The target is MAK31, a subunit of the N-terminal acetyltransferase C complex from Kluyveromyces.

Target sequence: MNNLSSVKLHDLLGQALYVTLSETRSLTGKLIAIDCKANLLLDEVVENNEGHVRRMGLVSVPFAAVSSVKIKKELVSQIQAMKASIHSQYG

Starting nanobody sequence: QVQLVESGGGLVQAGGSLRLSCAASGRTYNINSIGWFRQAPGKEREIVGAIDLLTDSTYYADSVRGRVTISRDYAQNTVYLQMNSLKPEDTAVYYCAASRRVAPYDYSDESEYDYWGQGTQVTVSS

The two are predicted to dock like this:
Amino acid sequence: MNNLSSVKLHDLLGQALYVTLSETRSLTGKLIAIDCKANLLLDEVVENNEGHVRRMGLVSVPFAAVSSVKIKKELVSQIQAMKASIHSQYG
Amino acid sequence: QVQLVESGGGLVQAGGSLRLSCAASGRTYNINSIGWFRQAPGKEREIVGAIDLLTDSTYYADSVRGRVTISRDYAQNTVYLQMNSLKPEDTAVYYCAASRRVAPYDYSDESEYDYWGQGTQVTVSS
Repeated sequence: MNNLSSVKLHDLLGQALYVTLSETRSLTGKLIAIDCKANLLLDEVVENNEGHVRRMGLVSVPFAAVSSVKIKKELVSQIQAMKASIHSQYG
Repeated sequence: QVQLVESGGGLVQAGGSLRLSCAASGRTYNINSIGWFRQAPGKEREIVGAIDLLTDSTYYADSVRGRVTISRDYAQNTVYLQMNSLKPEDTAVYYCAASRRVAPYDYSDESEYDYWGQGTQVTVSS
């Protein structure tokens, strides 16, 4: 999978992530660390569970619990352009 | 450092429409929401609506619900406030504000916003 092989979780450090855990449960938080199993350490976390909002502060999210991750659309283009530039330098 | 510039204000007849723009420039990658506020003469500044830039979720104050829509243009880094069915009581200076806070607790709370525009006047005549 070309996009997965080129995507680095470290590119998202410092950025707000919208993380879906299930159809009714999501977390929004700032990615501050990633461990070797790709578990996500999020800070300033807010959980939405069936419309109920809770502030949770610092949360470690197991990679296996993640259904999807969204980032701001502007950042997607920026990350893709940066990766294309890095790839061309090796060429 | 983020700069916000509102535009699109002016004089409009009651029942008319206006679209306000909030153009953001500078180090905008840490901005996570944009709020629209207004201040009528002699009144306190109040929320009109807000948008979460991560999820595109919107919030609208009850006083304007059904008459306003917030949208954005990702390429231009611009947020819009479309106002319809304008009334004389909508006359105010309109401000956009930007928050670095991930998922602000209360969109109407001005302390959640780090950067503010200079404002644009909207005047609705009867």

Every structure and binding effect described here is computed rather than measured.

Q: How is binding affected by P104I and E112D, numbering sequentially along the nanobody?

A: Negatively, in the prediction. Both original residues sit in CDR3 and only graze the target's R55, and the variant has no reliable placement. Isoleucine frees a backbone that proline constrains, while aspartate shortens the acid's reach, so either could be responsible. The starting sequence remains the working design.

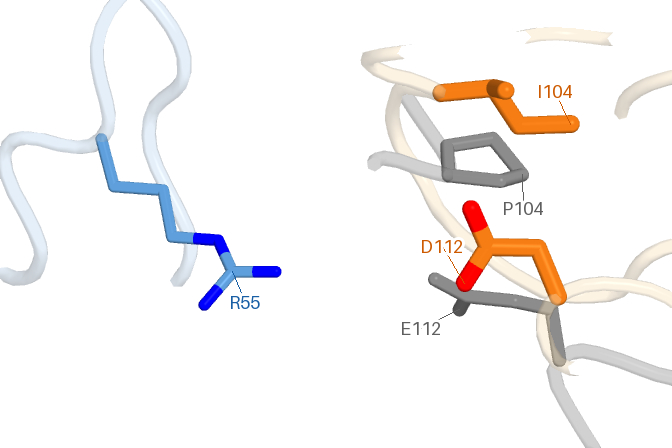
P104I and E112D near target R55, with old side chains gray, new ones orange and target residues blue. These views use one predicted model apiece and draw its polar contacts as dashes; a bond that most other predictions lack is treated as absent in the text.

Q: How would you characterise the impact of N30S, L53I and R101I on the bound state?

A: The bound state is predicted to be destabilised, and its geometry becomes uncertain. N30 in CDR1 and L53 in CDR2 only brush the target's K72. R101 in CDR3 lies near the target's R55, so removing its positive charge might ease repulsion, but no benefit shows in this combination.

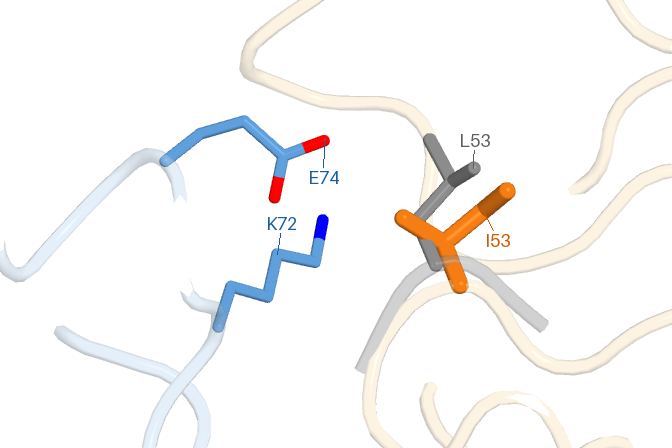
L53I with target K72 and E74.

Q: True or false: Y29R, L53F and R101L would boost the binder's affinity for the target.

A: False; predicted affinity goes down, and no dependable pose emerges. Y29 in CDR1 hydrogen-bonds through its backbone to the target's K72. Arginine could keep that bond, but brings a positive charge near a lysine. The other substitutions may contribute too.

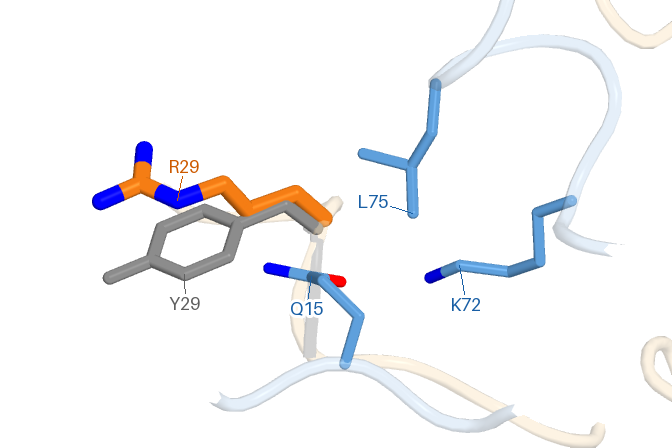
Y29R laid onto the earlier design's pose, with target Q15, K72 and L75.

Q: Briefly: L53G with R101V, and binding?

A: The pair is expected to impair it, leaving the docking unresolved. Glycine may loosen CDR2 beside the target's K72. Valine is another hydrophobic replacement for the binder's R101 to appear in a losing design, though none is tested alone.

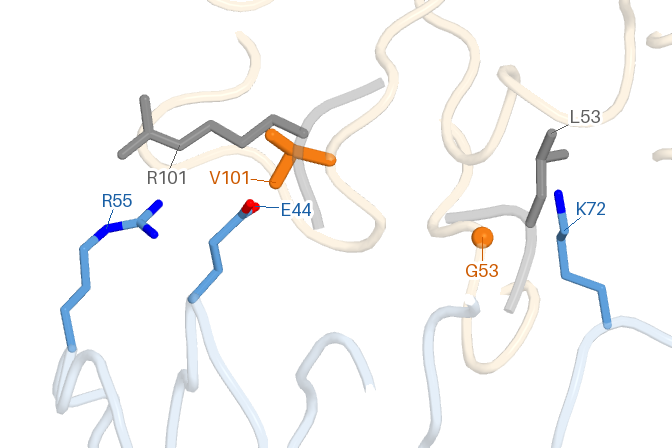
R101V and L53G laid onto the earlier design's pose, with target E44, R55 and K72.

Q: Is binding impaired by L54Q and Y105L?

A: Yes, it is predicted to be, and the variant cannot be placed with confidence. L54 in CDR2 nestles against the target's A16, L17, Y18, I71 and K72, a largely nonpolar patch that probably suits a polar amide poorly. In CDR3, Y105L also removes the ring resting on the target's R55.

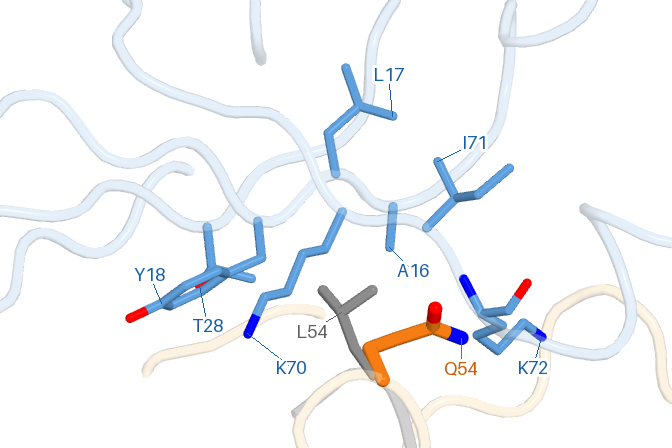
L54Q laid onto the earlier design's pose, with target A16, L17, Y18, I71 and K72.

Q: Any binding benefit from N32F and E112H?

A: None; the pair is a predicted liability, with no settled pose. N32 in CDR1 skims the target's A16 and K72, where a phenyl ring may not fit. Histidine gives up a negative charge that could complement the target's R55.

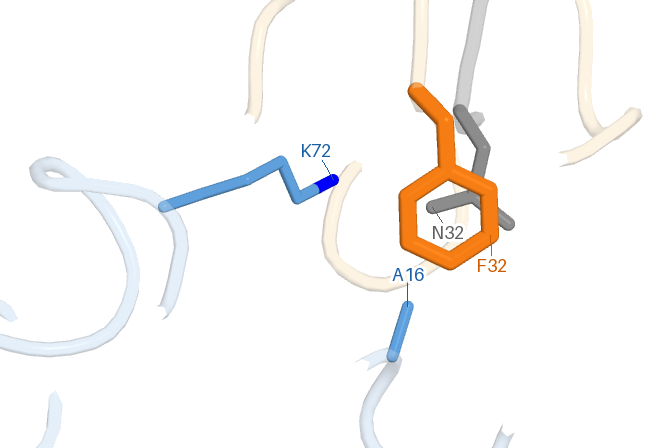
N32F with target A16 and K72.

Q: How is binding affected by A103W and Y105W?

A: For the worse, as modelled, with the binder's position left in doubt. A103 in CDR3 tucks against the target's T28 and V46, and its backbone hydrogen-bonds to the target's R55. Tryptophan may be too large there, and enlarging the binder's Y105 could add to the crowding.

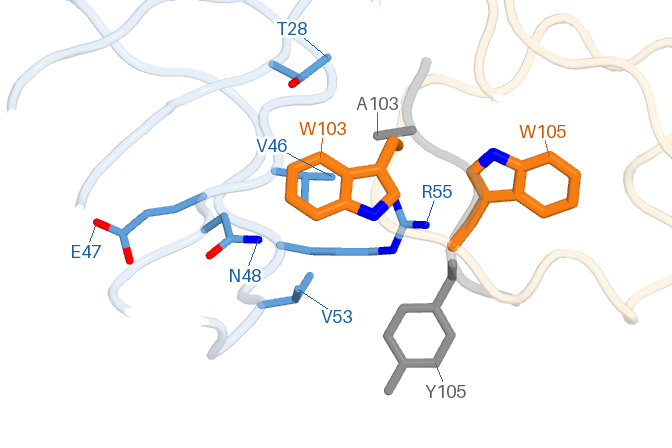
A103W and Y105W laid onto the earlier design's pose, with target T28, V46, V53 and R55.

Q: How would you characterise the impact of R101K and Y105R on the bound state?

A: The bound state is predicted to be stabilised. Unlike the arginine it replaces, K101 makes no lasting contact with the target's R55. R105 lies against that residue as tyrosine did, but brings a like charge of its own. Arginines can stack despite their charge, although the contacts do not clearly explain the gain. Both substitutions enter the working design.

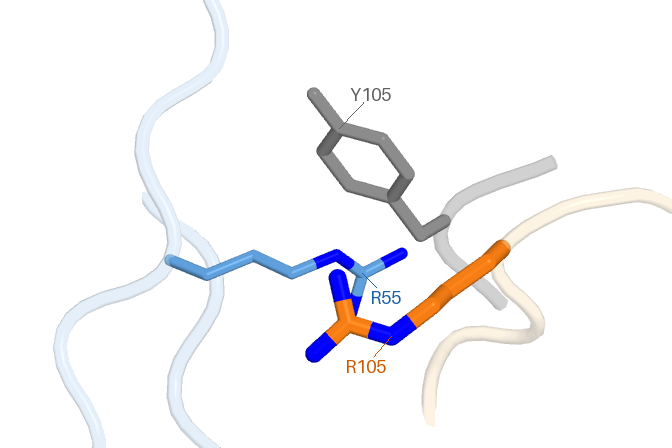
Y105R with target R55.

Q: True or false: L53A and L54N would boost the binder's affinity for the target.

A: False; predicted affinity falls sharply, and no trustworthy pose remains. Both CDR2 leucines are lost together. Asparagine, like glutamine earlier, offers a polar group to the patch around the target's A16, Y18 and I71, which is plausibly the greater cost.

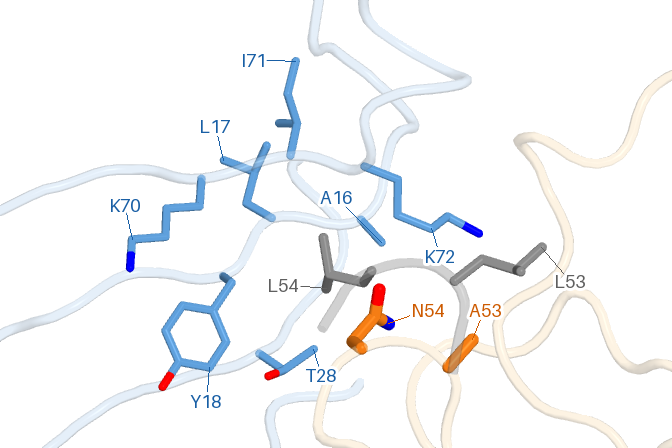
L54N and L53A with target A16, Y18, I71 and K72.

Q: Briefly: Y29F, N30S and L54I, and binding?

A: They impair it in the prediction, and the docking is uncertain. Phenylalanine can still make the backbone bond to the target's K72, serine replaces a residue that only grazes G14, Q15 and K72 on the target, and isoleucine keeps position 54 hydrophobic. The old contacts offer no clear explanation.

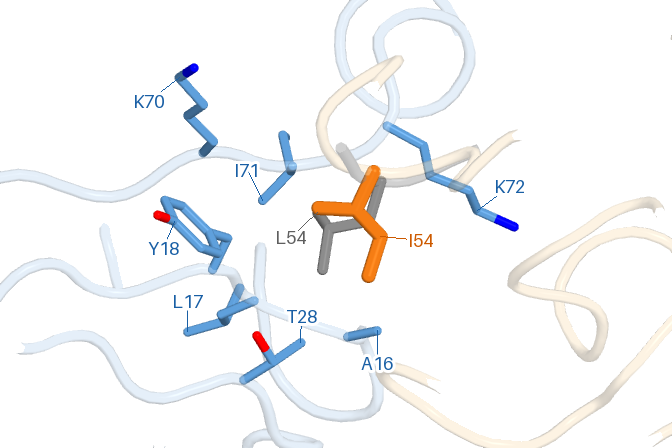
L54I with target A16, L17, Y18, I71 and K72.

Q: Is binding impaired by N30W and N32E?

A: Yes, severely by computation, with no convincing placement. These asparagines touch the target only lightly, but they flank the binder's I31, whose backbone bonds to the target's K72. Added bulk and charge may disturb that stretch of CDR1.

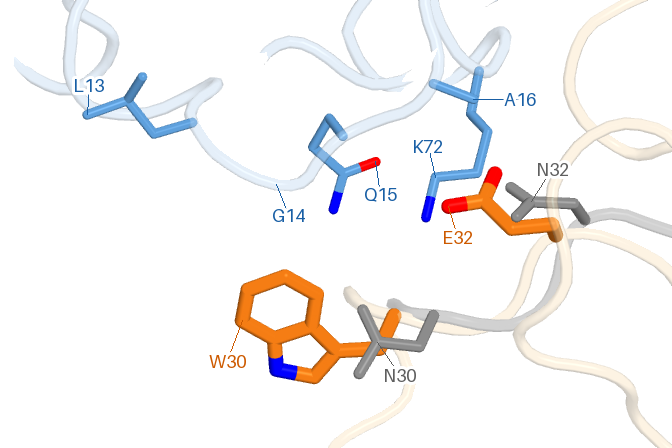
N30W and N32E with target G14, Q15, A16 and K72.

Q: Any binding benefit from Y29K and L54F?

A: No, they are a large predicted liability, and the pose is unresolved. Lysine, like arginine before, puts positive charge near the target's K72. Phenylalanine keeps position 54 nonpolar, but its rigid ring may fit poorly against the target's A16, Y18 and I71.

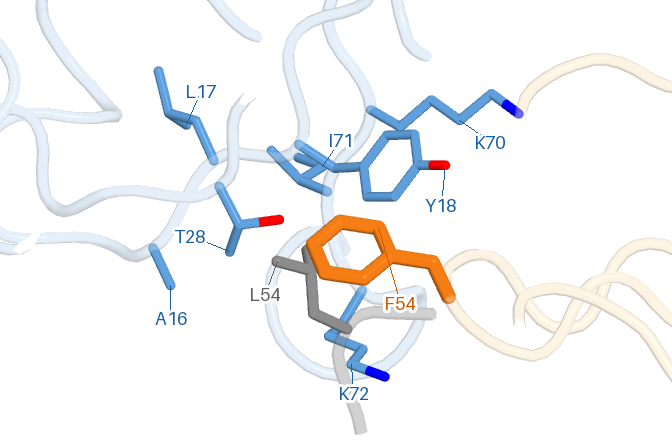
L54F with target A16, Y18, I71 and K72.

Q: How is binding affected by N30S and L53A?

A: Negatively, according to the prediction, which yields no firm pose. Both substitutions trim residues that merely brush the target near K72. Sparse contacts do not explain the loss; perhaps these side chains help shape their own loops.

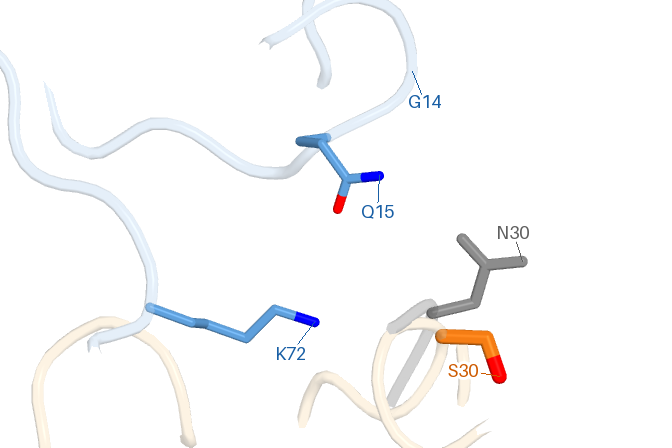
N30S with target G14, Q15 and K72.

Q: How would you characterise the impact of L53D and A103G on the bound state?

A: The modelled bound state is strongly destabilised and ill-defined. Aspartate might be expected to pair with the target's K72, but it also removes the leucine's nonpolar bulk. Glycine deletes the methyl group resting on the target's V46 and may make CDR3 floppier.

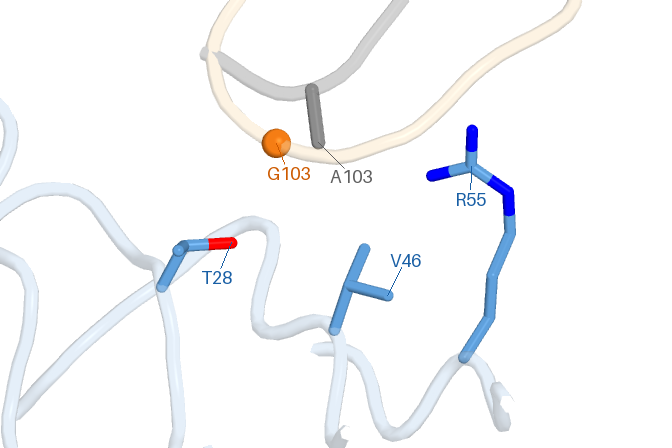
A103G with target T28, V46 and R55.

Q: True or false: D52N, L54I and V102P would boost the binder's affinity for the target.

A: True, predicted affinity rises greatly. In CDR3, P102 keeps valine's contacts with the target's A16, T28 and G29 and extends to K30 and E44, perhaps while stiffening the loop. The binder's A103 and P104 lose backbone bonds to the target's R55, but E112 gains a salt bridge to it, and A103 now packs against the target's T28.

In CDR2, I54 holds a smaller patch than leucine did, the target's A16, Y18 and I71, while position 52 makes no steady contact before or after. L54I also appeared in a losing design, so its companions evidently matter. No substitution can take sole credit, and all three are carried forward.

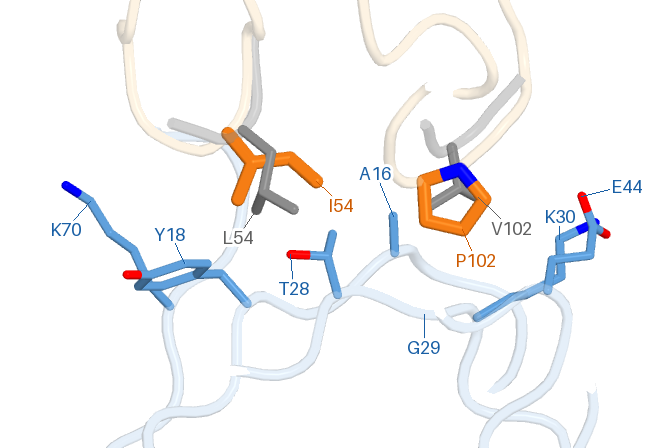
L54I and V102P with target A16, Y18, T28, G29, K30 and E44.

Q: Briefly: Y29L with P104V, and binding?

A: The pair is expected to improve it. L29 retains the backbone bond to the target's K72 and adds packing on E74, in the adjoining helix. V104 has no persistent target contact, yet the binder's R105 spreads onto the target's V53 and R54, and I54 regains the target's K72. Broader packing may explain the gain. Both substitutions join the working design.

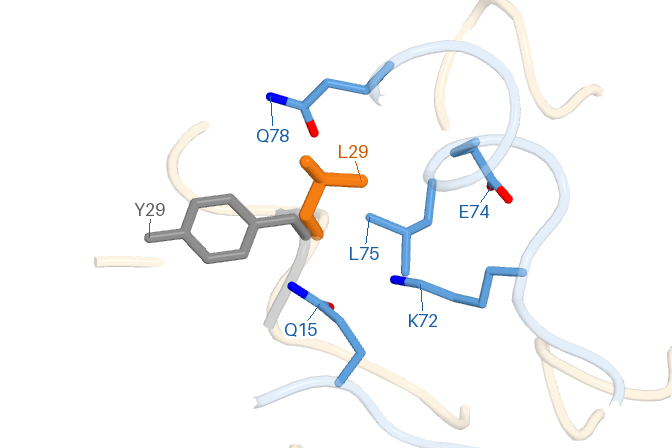
Y29L with target K72, E74 and L75.

Q: Is binding impaired by I31Y, I54G and P102V?

A: Yes, heavily in the prediction, and no reliable pose survives. Glycine strips away the side chain covering the target's A16, I71 and K72. Valine undoes the proline that reaches the target's K30 and E44, and tyrosine adds bulk where CDR1 bonds to K72. Any of these could be costly.

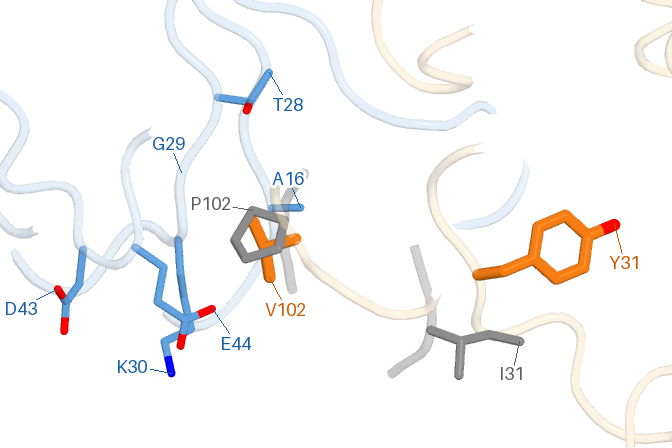
P102V and I31Y with target A16, T28, G29, K30 and E44.

Q: Any binding benefit from T28I and P102Y?

A: None; a large loss is predicted. The binder's T28, in CDR1, has a backbone bond to the target's K72, which isoleucine only grazes. Y102 keeps most of proline's contacts but loses the target's K30, while the binder's I54, A103 and R105 each shed some packing.

New contacts do form, from the binder's L29, N32 and D56 to the target's L75, K72 and K73 respectively. The binder seems to shift, and the added packing, hydrogen bond and salt bridge apparently fail to compensate.

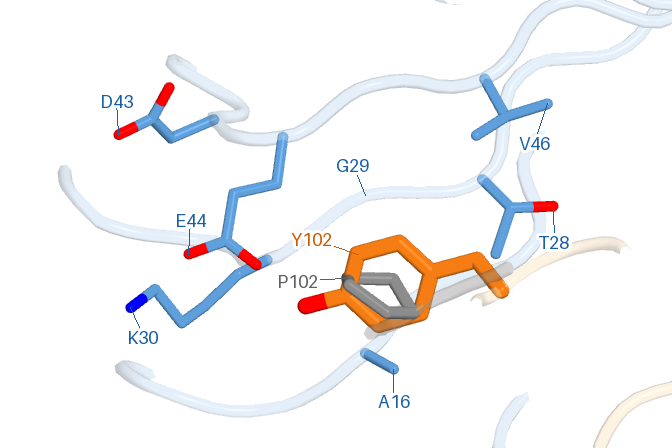
P102Y with target A16, T28, G29, K30 and E44.

Q: How is binding affected by A103E and E112I?

A: Very negatively, as computed, with no credible placement. Glutamate puts a long, charged side chain where alanine fits against the target's T28 and V46. Isoleucine cannot make the salt bridge to the target's R55. Both changes plausibly hurt.

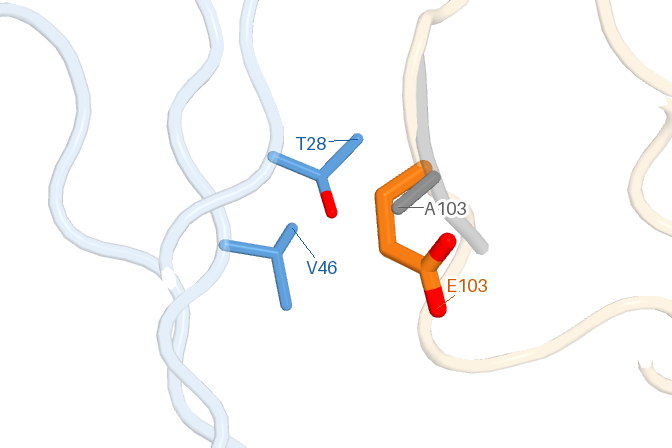
A103E with target T28 and V46.

The best design overall is therefore the working design, carrying Y29L, D52N, L54I, R101K, V102P, P104V and Y105R. It is predicted to bind far better than the starting nanobody, with a confidently modelled interface.

Final sequence: QVQLVESGGGLVQAGGSLRLSCAASGRTLNINSIGWFRQAPGKEREIVGAINLITDSTYYADSVRGRVTISRDYAQNTVYLQMNSLKPEDTAVYYCAASRKPAVRDYSDESEYDYWGQGTQVTVSS

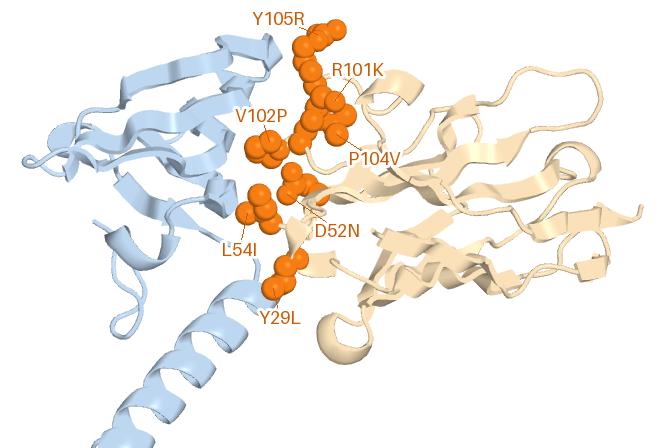
The whole final complex, with the target pale blue, the binder pale orange and side chains that differ from the start as orange spheres.

The predictions favor a binder that holds the target's K72 through the CDR1 backbone at positions 28, 29 and 31, with leucine at 29 packing on the target's E74. Framework residues support this: the binder's R72 forms a salt bridge with E74, and its Y74 rests on the target's K73 and E74. CDR2 supplies a branched aliphatic residue at 54 for the target's A16, I71 and K72, and threonine at 55 for Y18.

On the target's strands, the predictions favor compact CDR3 residues: proline at 102 over A16, T28, G29, K30 and E44, and alanine at 103 against T28 and V46. Arginine at 105 lies along the target's V53, R54 and R55, and glutamate at 112 pairs with R55.

Because substitutions always come in groups, the cautions are inferences. The predictions disfavor positive charge at binder position 29, polar, aromatic or absent side chains at 54, hydrophobic residues at 101, and large rings at 102 or 103. They also favor keeping A103 and E112, and leaving N30, N32 and L53 alone, however lightly those three touch the target.